Q: What is the target?

A: A DinB superfamily protein from Fodinibius, or possibly one domain of it. The site combines helical surfaces with a loop-rich stretch, and the binder is a 64-residue minibinder. Every structure and binding outcome here is computed, not measured.

Q: The target sequence is: MHPDLSLQQIEKQLALVFEGDPWYGPSMRSILTSLDTRFLFKTPAAGVHSIAELLAHILAWRRFAEQQLRGQTGELPEQEETFDWSRFCTDAQKVWPVMLDELRSNQRSLLALLRQYDDTILDQRVHGKPYSYRYLLTGIIQHDLYHFGQIAYIQKILTPEKDRKPVPGLLTYSYRVFPFENLSLLK

The starting binder is: GWEEIEEIVDRFLKNGYSLRILVYMLAYLMEDMSEEEQEEIIERLAERLGEEFAEILRRELRER

Predicted structure:
Amino acid sequence: MHPDLSLQQIEKQLALVFEGDPWYGPSMRSILTSLDTRFLFKTPAAGVHSIAELLAHILAWRRFAEQQLRGQTGELPEQEETFDWSRFCTDAQKVWPVMLDELRSNQRSLLALLRQYDDTILDQRVHGKPYSYRYLLTGIIQHDLYHFGQIAYIQKILTPEKDRKPVPGLLTYSYRVFPFENLSLLK
Amino acid sequence: GWEEIEEIVDRFLKNGYSLRILVYMLAYLMEDMSEEEQEEIIERLAERLGEEFAEILRRELRER
Repeated sequence: MHPDLSLQQIEKQLALVFEGDPWYGPSMRSILTSLDTRFLFKTPAAGVHSIAELLAHILAWRRFAEQQLRGQTGELPEQEETFDWSRFCTDAQKVWPVMLDELRSNQRSLLALLRQYDDTILDQRVHGKPYSYRYLLTGIIQHDLYHFGQIAYIQKILTPEKDRKPVPGLLTYSYRVFPFENLSLLK
Repeated sequence: GWEEIEEIVDRFLKNGYSLRILVYMLAYLMEDMSEEEQEEIIERLAERLGEEFAEILRRELRER
């Protein structure tokens, strides 16, 4: 029986989502490079996470995966919402370069580490956890997409229409290549 | 004070957040404290997070 995803496919998906050219819209890197850092700590509404909080959460899980691939023990990040960063720091000029460096460094490390393994790691249990590396690594991809969608949406909400920068690959490409799904399909 | 600082450190560790970013949050909270109070807190942070963290925080505070 063929496994669902090979390690090579998982690596390609991690690269595609973060820095490739996915069909559904901009990569994570593309959104991050267009990010207006004035909004880094701003919440769109009371009780809603800021971009900074979501990026920190993405990175925490990606660092957990990195630690596991290095054979290191580590604690799972706590998944409960507990911390409003805007109450304790709003200096995006100091924080943003660090966040971006850590995201880029983690991405390079994850891809390099995956290349040191073959498919046999995927069915192995993550040490001390009730799940496999396949579950963890595919989960990281899903988690990136989930929160990345939130980040892109928050930036759109907070950006005045006149100041919005084009985001490559968003719906405009779909309309040019597939003009609204050819209405004949609605018969 | 120390109690608020300790809470933020605990949250960063529990959530797996970056200690490099924690430096800037702690510096923000501490920049208006006296040098004596800053050093007392930094010594406690060195015990929890190591001397390298403490020195990076000292450097950041001096630049403010």

How do they meet?

A: The binder's first two helices and their connecting loop lie against the target's Phe83, Trp85 and Phe88 and the helix from Lys94 to Glu102. Each step alters the current lead, the best design so far.

Q: Is R11H an improvement for binding?

A: No, it is predicted to be on par, and is not kept. In the binder's first helix, Arg11 rests against target Phe83. Histidine keeps that contact and hydrogen-bonds to target Trp85, but binder Phe12 and Ile21 lose contacts, which may offset the gain.

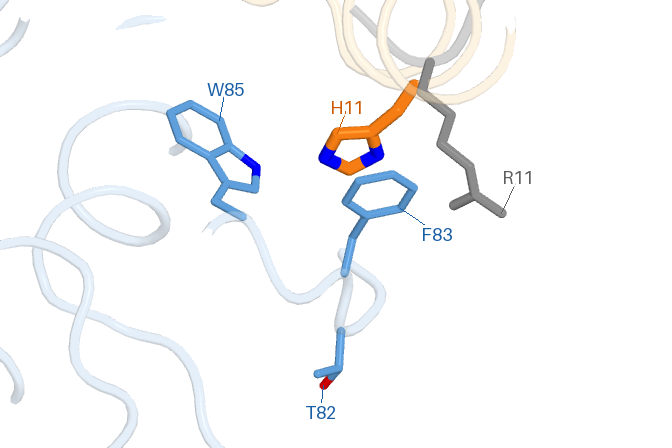
R11H beside target Thr82, Phe83 and Trp85, with the old side chain gray, the new one orange and target residues blue. Here and below, any dashes link polar atoms that lie close in one sampled model; the text follows the consensus of the predictions, so the two can differ.

Q: Does Y17E compromise recognition?

A: Yes, predicted recognition suffers badly. Tyr17, in the binder's connecting loop, lies against target Ala56 and Trp85, whereas glutamate only grazes them and target Arg63. A charged side chain is probably a poor substitute for a ring on this nonpolar patch.

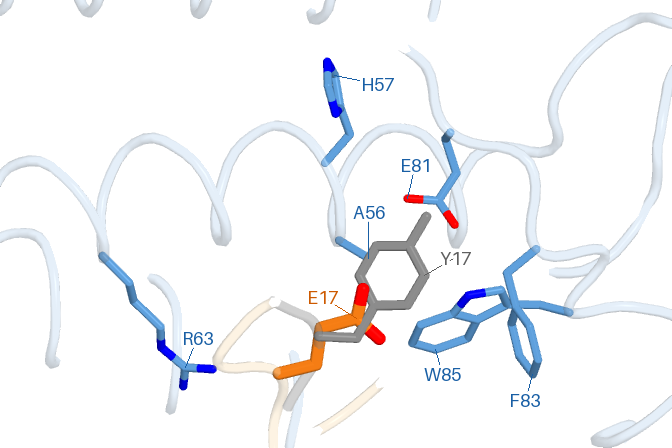
Y17E with target Ala56, Arg63, Trp85 and their neighbors.

Q: Is E4I a gain or a loss?

A: A predicted gain, and it becomes the current lead. Glu4, in the binder's first helix, hardly reaches target Phe88, while isoleucine settles against the ring, plausibly a better hydrophobic match. Binder Tyr28 also gains a hydrogen bond to target Thr90, and binder Arg64 reaches target Lys94.

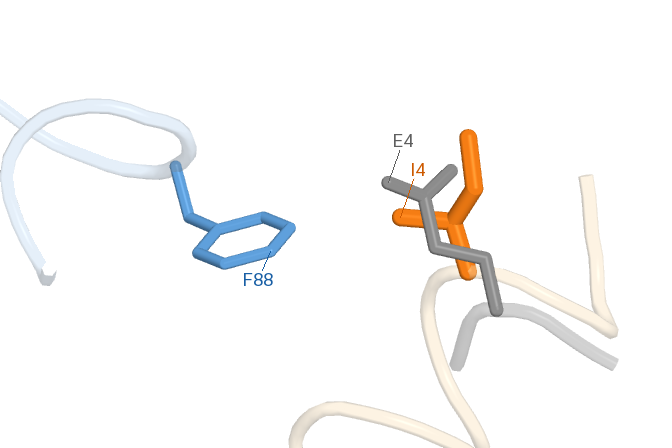
E4I next to target Phe88.

Q: Does E63S improve on the current lead?

A: No, it is a predicted step backward. Glu63, in the binder's fourth helix, has no lasting contact with the target, and serine merely brushes target Lys94. The contacts do not explain the loss.

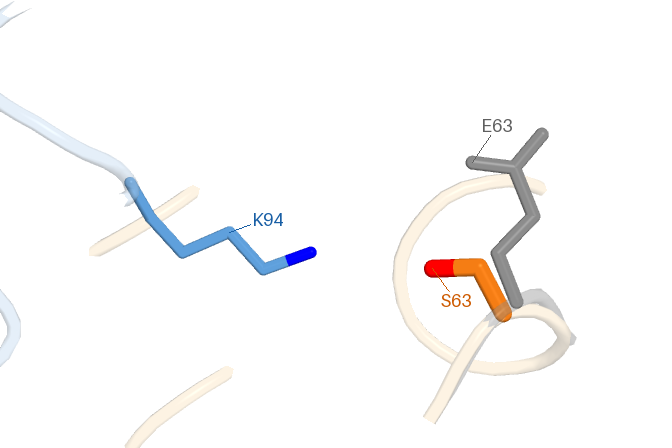
E63S near target Lys94.

Q: Does Y28F weaken recognition?

A: Yes, predicted recognition is weaker. Tyr28, in the binder's second helix, touches target Phe88, Cys89 and Asp91 and hydrogen-bonds to Thr90. Phenylalanine stays against this stretch but loses the bond and the Asp91 contact, suggesting that the hydroxyl helps here.

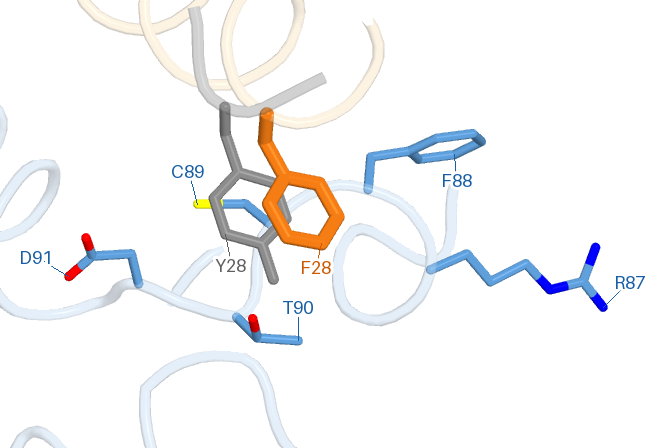
Y28F with target Arg87 through Asp91.

Q: Are I21V and E63R together a gain or a loss?

A: Seemingly a large loss, with no reliable binding arrangement predicted. Ile21, in the binder's second helix, nestles against target Trp85 and Met99, while binder Glu63 has no stable partner. Valine may underfill that space, but the charge reversal could also be responsible.

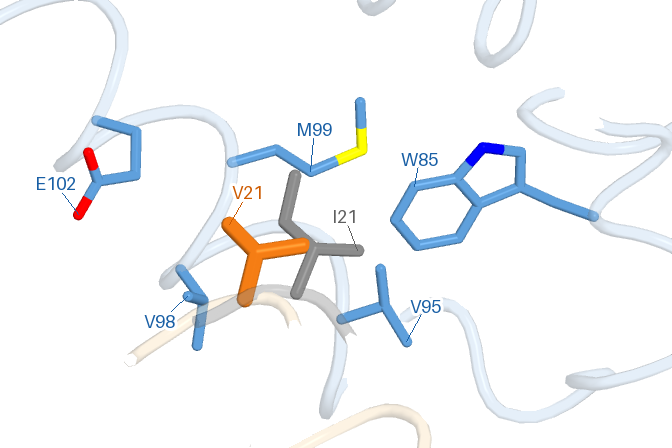
I21V with target Trp85, Val95, Val98, Met99 and Glu102.

Q: Is I21F with R64D an improvement?

A: No, it is predicted to be far worse, and the binder's placement becomes uncertain. Phenylalanine may crowd target Trp85 and Met99. Arg64, at the binder's end, forms a salt bridge with target Asp91, which aspartate would tend to repel. Either replacement could do the damage.

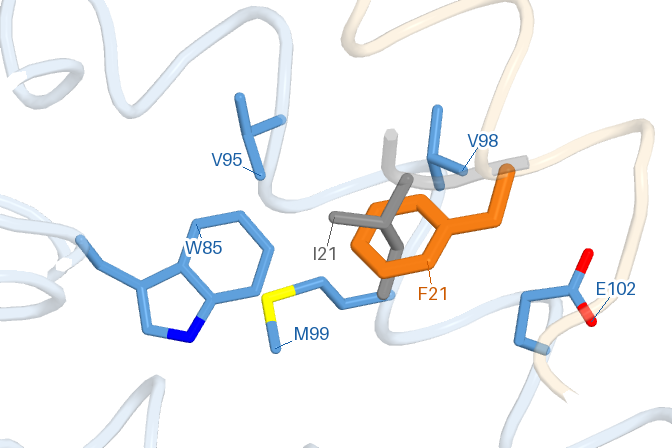
I21F with target Trp85, Val95, Val98, Met99 and Glu102.

Q: Do K14H and R64E compromise recognition?

A: Yes, in the prediction they do. Lys14, ending the binder's first helix, forms salt bridges with target Glu78 and Glu81 and a backbone hydrogen bond with Glu78. Histidine only rests against target Pro77 and Glu81, and binder Glu64 loses the bridge to target Asp91. Both replacements remove positive charge near acidic residues, a likely cost.

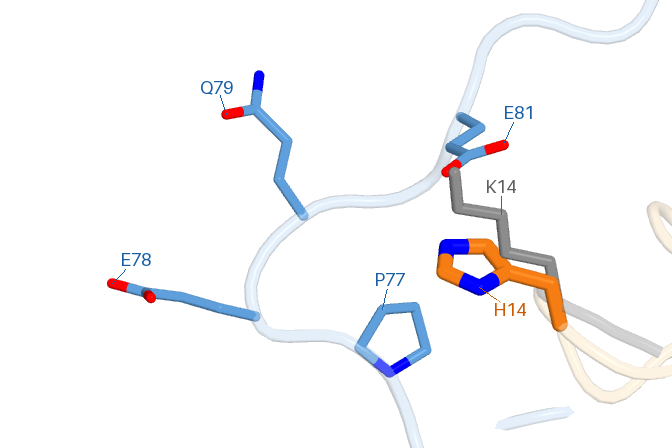
K14H with target Pro77, Glu78, Gln79 and Glu81.

Q: Would you call Y17F a gain or a loss?

A: A predicted loss. The binder's ring keeps target Ala56 and Trp85 but leaves Phe83 for Phe41, Ala52, Glu53 and Met99. Meanwhile, binder Tyr28 loses its hydrogen bond to target Thr90. Tyrosine may hold a more suitable orientation; touching more residues is evidently not enough.

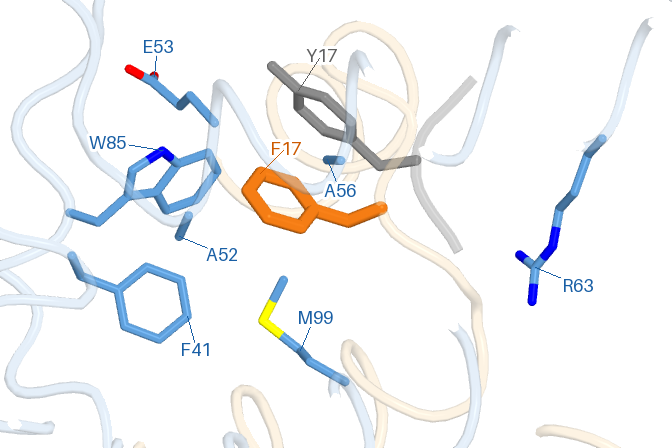
Y17F among target Phe41, Ala52, Glu53, Ala56, Arg63, Trp85 and Met99.

Q: Does S18K with Y24L beat the current lead?

A: No, it is a large predicted setback, with no dependable placement. Ser18, in the binder's loop, hydrogen-bonds to target Glu102, and Tyr24, in its second helix, covers target Lys94 and Val98. Lysine may be too long and leucine too small, but their effects cannot be separated.

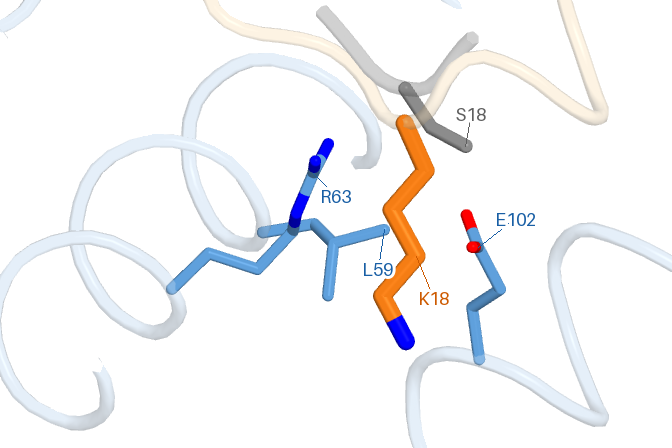
S18K, laid onto the earlier design's pose, with target Leu59, Arg63 and Glu102.

Q: Do M25P and E63R harm recognition?

A: Yes, severely in the prediction, which finds no convincing complex. Met25, in the binder's second helix, touches target Trp85, Phe88 and Cys89. Proline would shorten that reach and probably distort the helix, although the replacement of binder Glu63, which lacks a firm target contact, may contribute.

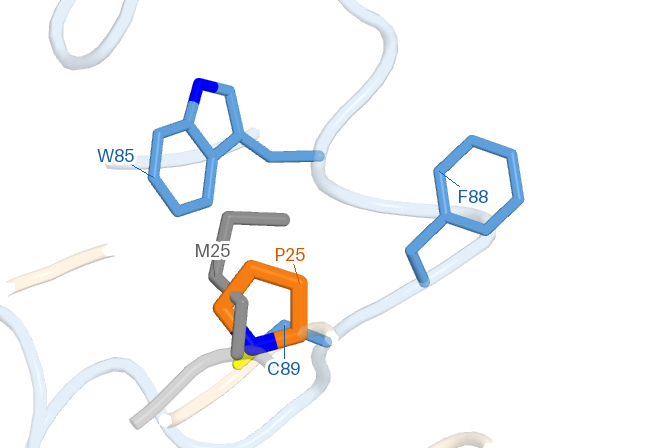
M25P with target Trp85, Phe88 and Cys89.

Q: Is R11L with F12L a gain or a loss?

A: A large predicted loss, and the binder shifts. In the current lead, Arg11 forms a salt bridge with target Glu81 and a hydrogen bond to the Thr82 backbone. Leucine makes neither, instead touching target Glu80 and Phe83. Next along the binder's helix, Leu12 keeps target Trp85 but loses Phe83. The lost polar bonds and the lost ring may both matter.

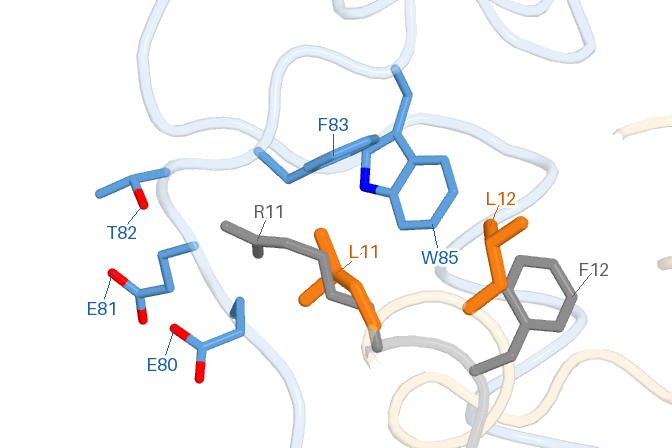
R11L and F12L with target Glu80 through Phe83 and Trp85.

Q: Is Y24D an improvement?

A: No, it is predicted to be much worse, leaving the binding arrangement unresolved. Binder Tyr24 lies across target Lys94 and Val98. Aspartate might seem suited to the lysine, but this position probably needs a broad surface to cover the valine.

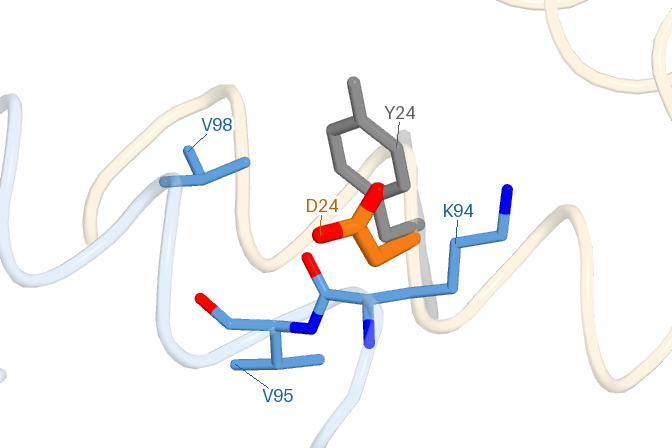
Y24D, laid onto the earlier design's pose, with target Lys94, Val95 and Val98.

Q: Do L19M and R64Q compromise recognition?

A: Yes, predicted recognition declines. Leu19, in the binder's second helix, just grazes target Arg63, and methionine finds no stable contact. Binder Gln64 loses the salt bridge to target Asp91, and binder Tyr28 loses its hydrogen bond to target Thr90. A looser hold on this loop is plausible, though neither replacement is isolated.

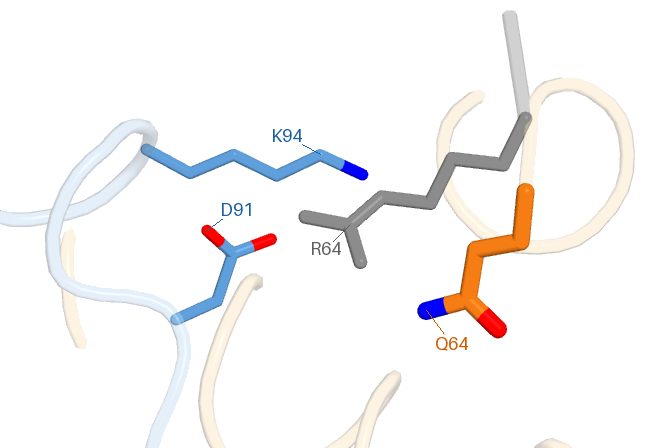
R64Q near target Asp91 and Lys94.

Q: Is R11N with Y17T a gain or a loss?

A: Seemingly a heavy loss, with no trustworthy complex predicted. Binder Arg11 reaches target Glu81, Thr82 and Phe83, while binder Tyr17 touches target Ala56, Phe83 and Trp85. The shorter side chains probably leave much of this surface uncovered.

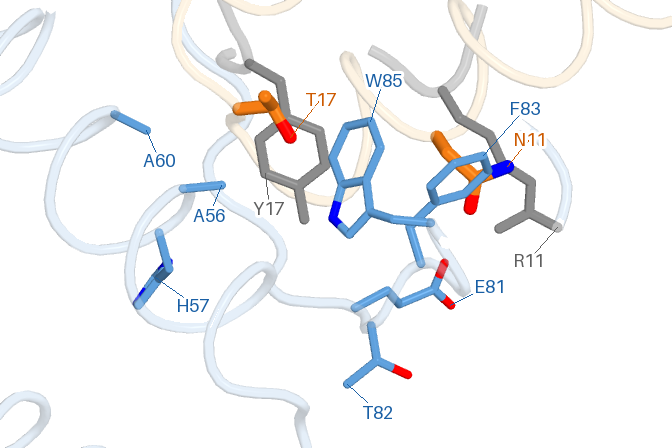
Y17T and R11N with target Ala56, Glu81, Phe83, Trp85 and their neighbors.

Q: Does F12A with Y24F improve binding?

A: No, predicted binding is far worse, and the binder has no clear placement. Alanine removes the binder ring that meets target Phe83 and Trp85, while Phe24 drops a hydroxyl near target Lys94 and Val98. The first is the bigger chemical change, but the blame cannot be assigned.

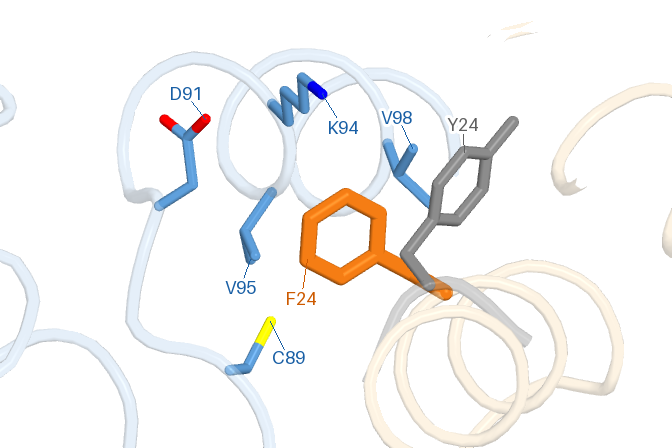
Y24F with target Cys89, Asp91, Lys94, Val95 and Val98.

Q: Do R11H and L29R compromise recognition?

A: No, predicted recognition improves, and both enter the current lead. Binder His11 gives up the salt bridge to target Glu81, but rests against Thr82, Phe83 and Trp85 and hydrogen-bonds to Trp85. In the binder's second helix, Arg29 keeps leucine's contact with target Phe88 and adds a hydrogen bond to the Arg87 backbone. R11H alone is neutral in the starting design, which hints at a role for Arg29, but E4I is now present too, so the credit stays with the pair.

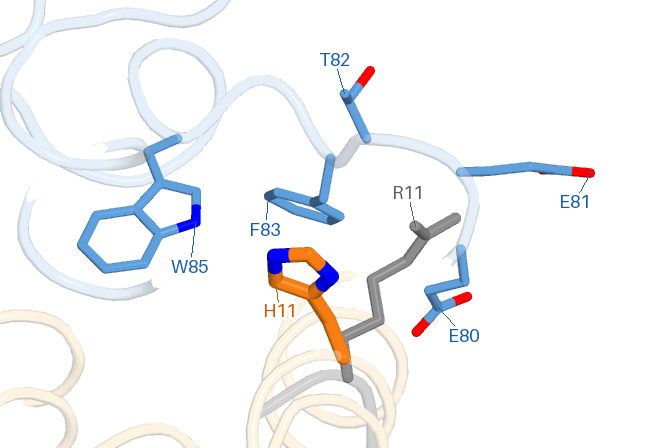
R11H with target Glu80 through Phe83 and Trp85.

Q: Is L13V with M25F a gain or a loss?

A: A predicted loss. Position 13, in the binder's first helix, makes no lasting target contact with either side chain. Binder Phe25 keeps methionine's partners and adds target Phe41, but binder Ile5 and Leu26 lose target Phe88. The rigid ring may displace its neighbors, or valine may unsettle the binder's fold.

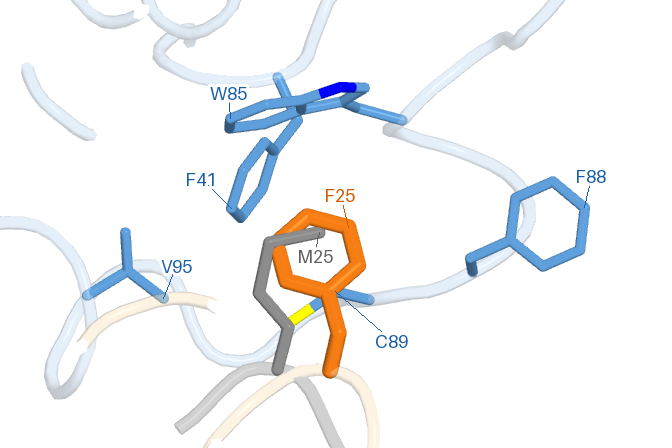
M25F with target Phe41, Trp85, Phe88, Cys89 and Val95.

Q: Which design is best overall?

A: The one carrying E4I, R11H and L29R. It is predicted to bind far better than the start, with a confidently modelled interface.

Its sequence is: GWEIIEEIVDHFLKNGYSLRILVYMLAYRMEDMSEEEQEEIIERLAERLGEEFAEILRRELRER

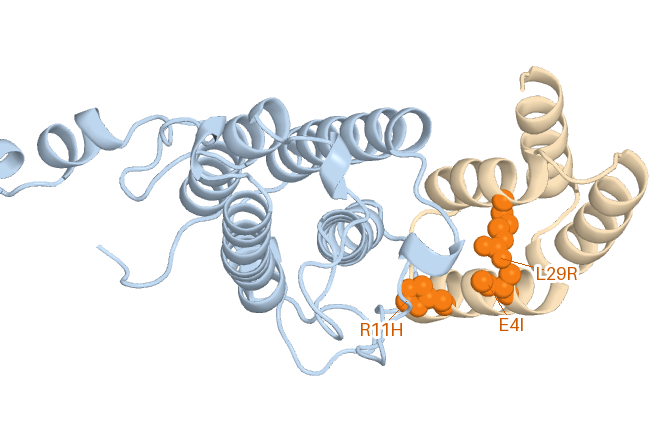
The final complex, with the target pale blue, the binder pale orange and the side chains that differ from the start as orange spheres.

Q: What does this target want from a binder?

A: The predictions favor hydrophobic cover for target Phe83, Trp85 and Phe88, supplied by binder Ile4, Ile5, Ile8, Phe12, Ile21, Met25 and Leu26. They favor tyrosine at binder positions 17 and 28, where even phenylalanine falls short, and at 24, over target Val98.

Around that core, the favored design has polar anchors: binder His11 to target Trp85, Tyr28 to Thr90, Arg29 to the Arg87 backbone, Ser18 to Arg63 and Glu102, Arg20 to Asp101 and Glu102, and Arg64 to Asp91.

The predictions argue against acidic residues at binder positions 17 and 24, and against serine at 63. With less certainty, because these replacements come in pairs, they also disfavor shrinking Phe12, resizing Ile21, putting proline or phenylalanine at 25, and removing the positive charge at 14 or 64.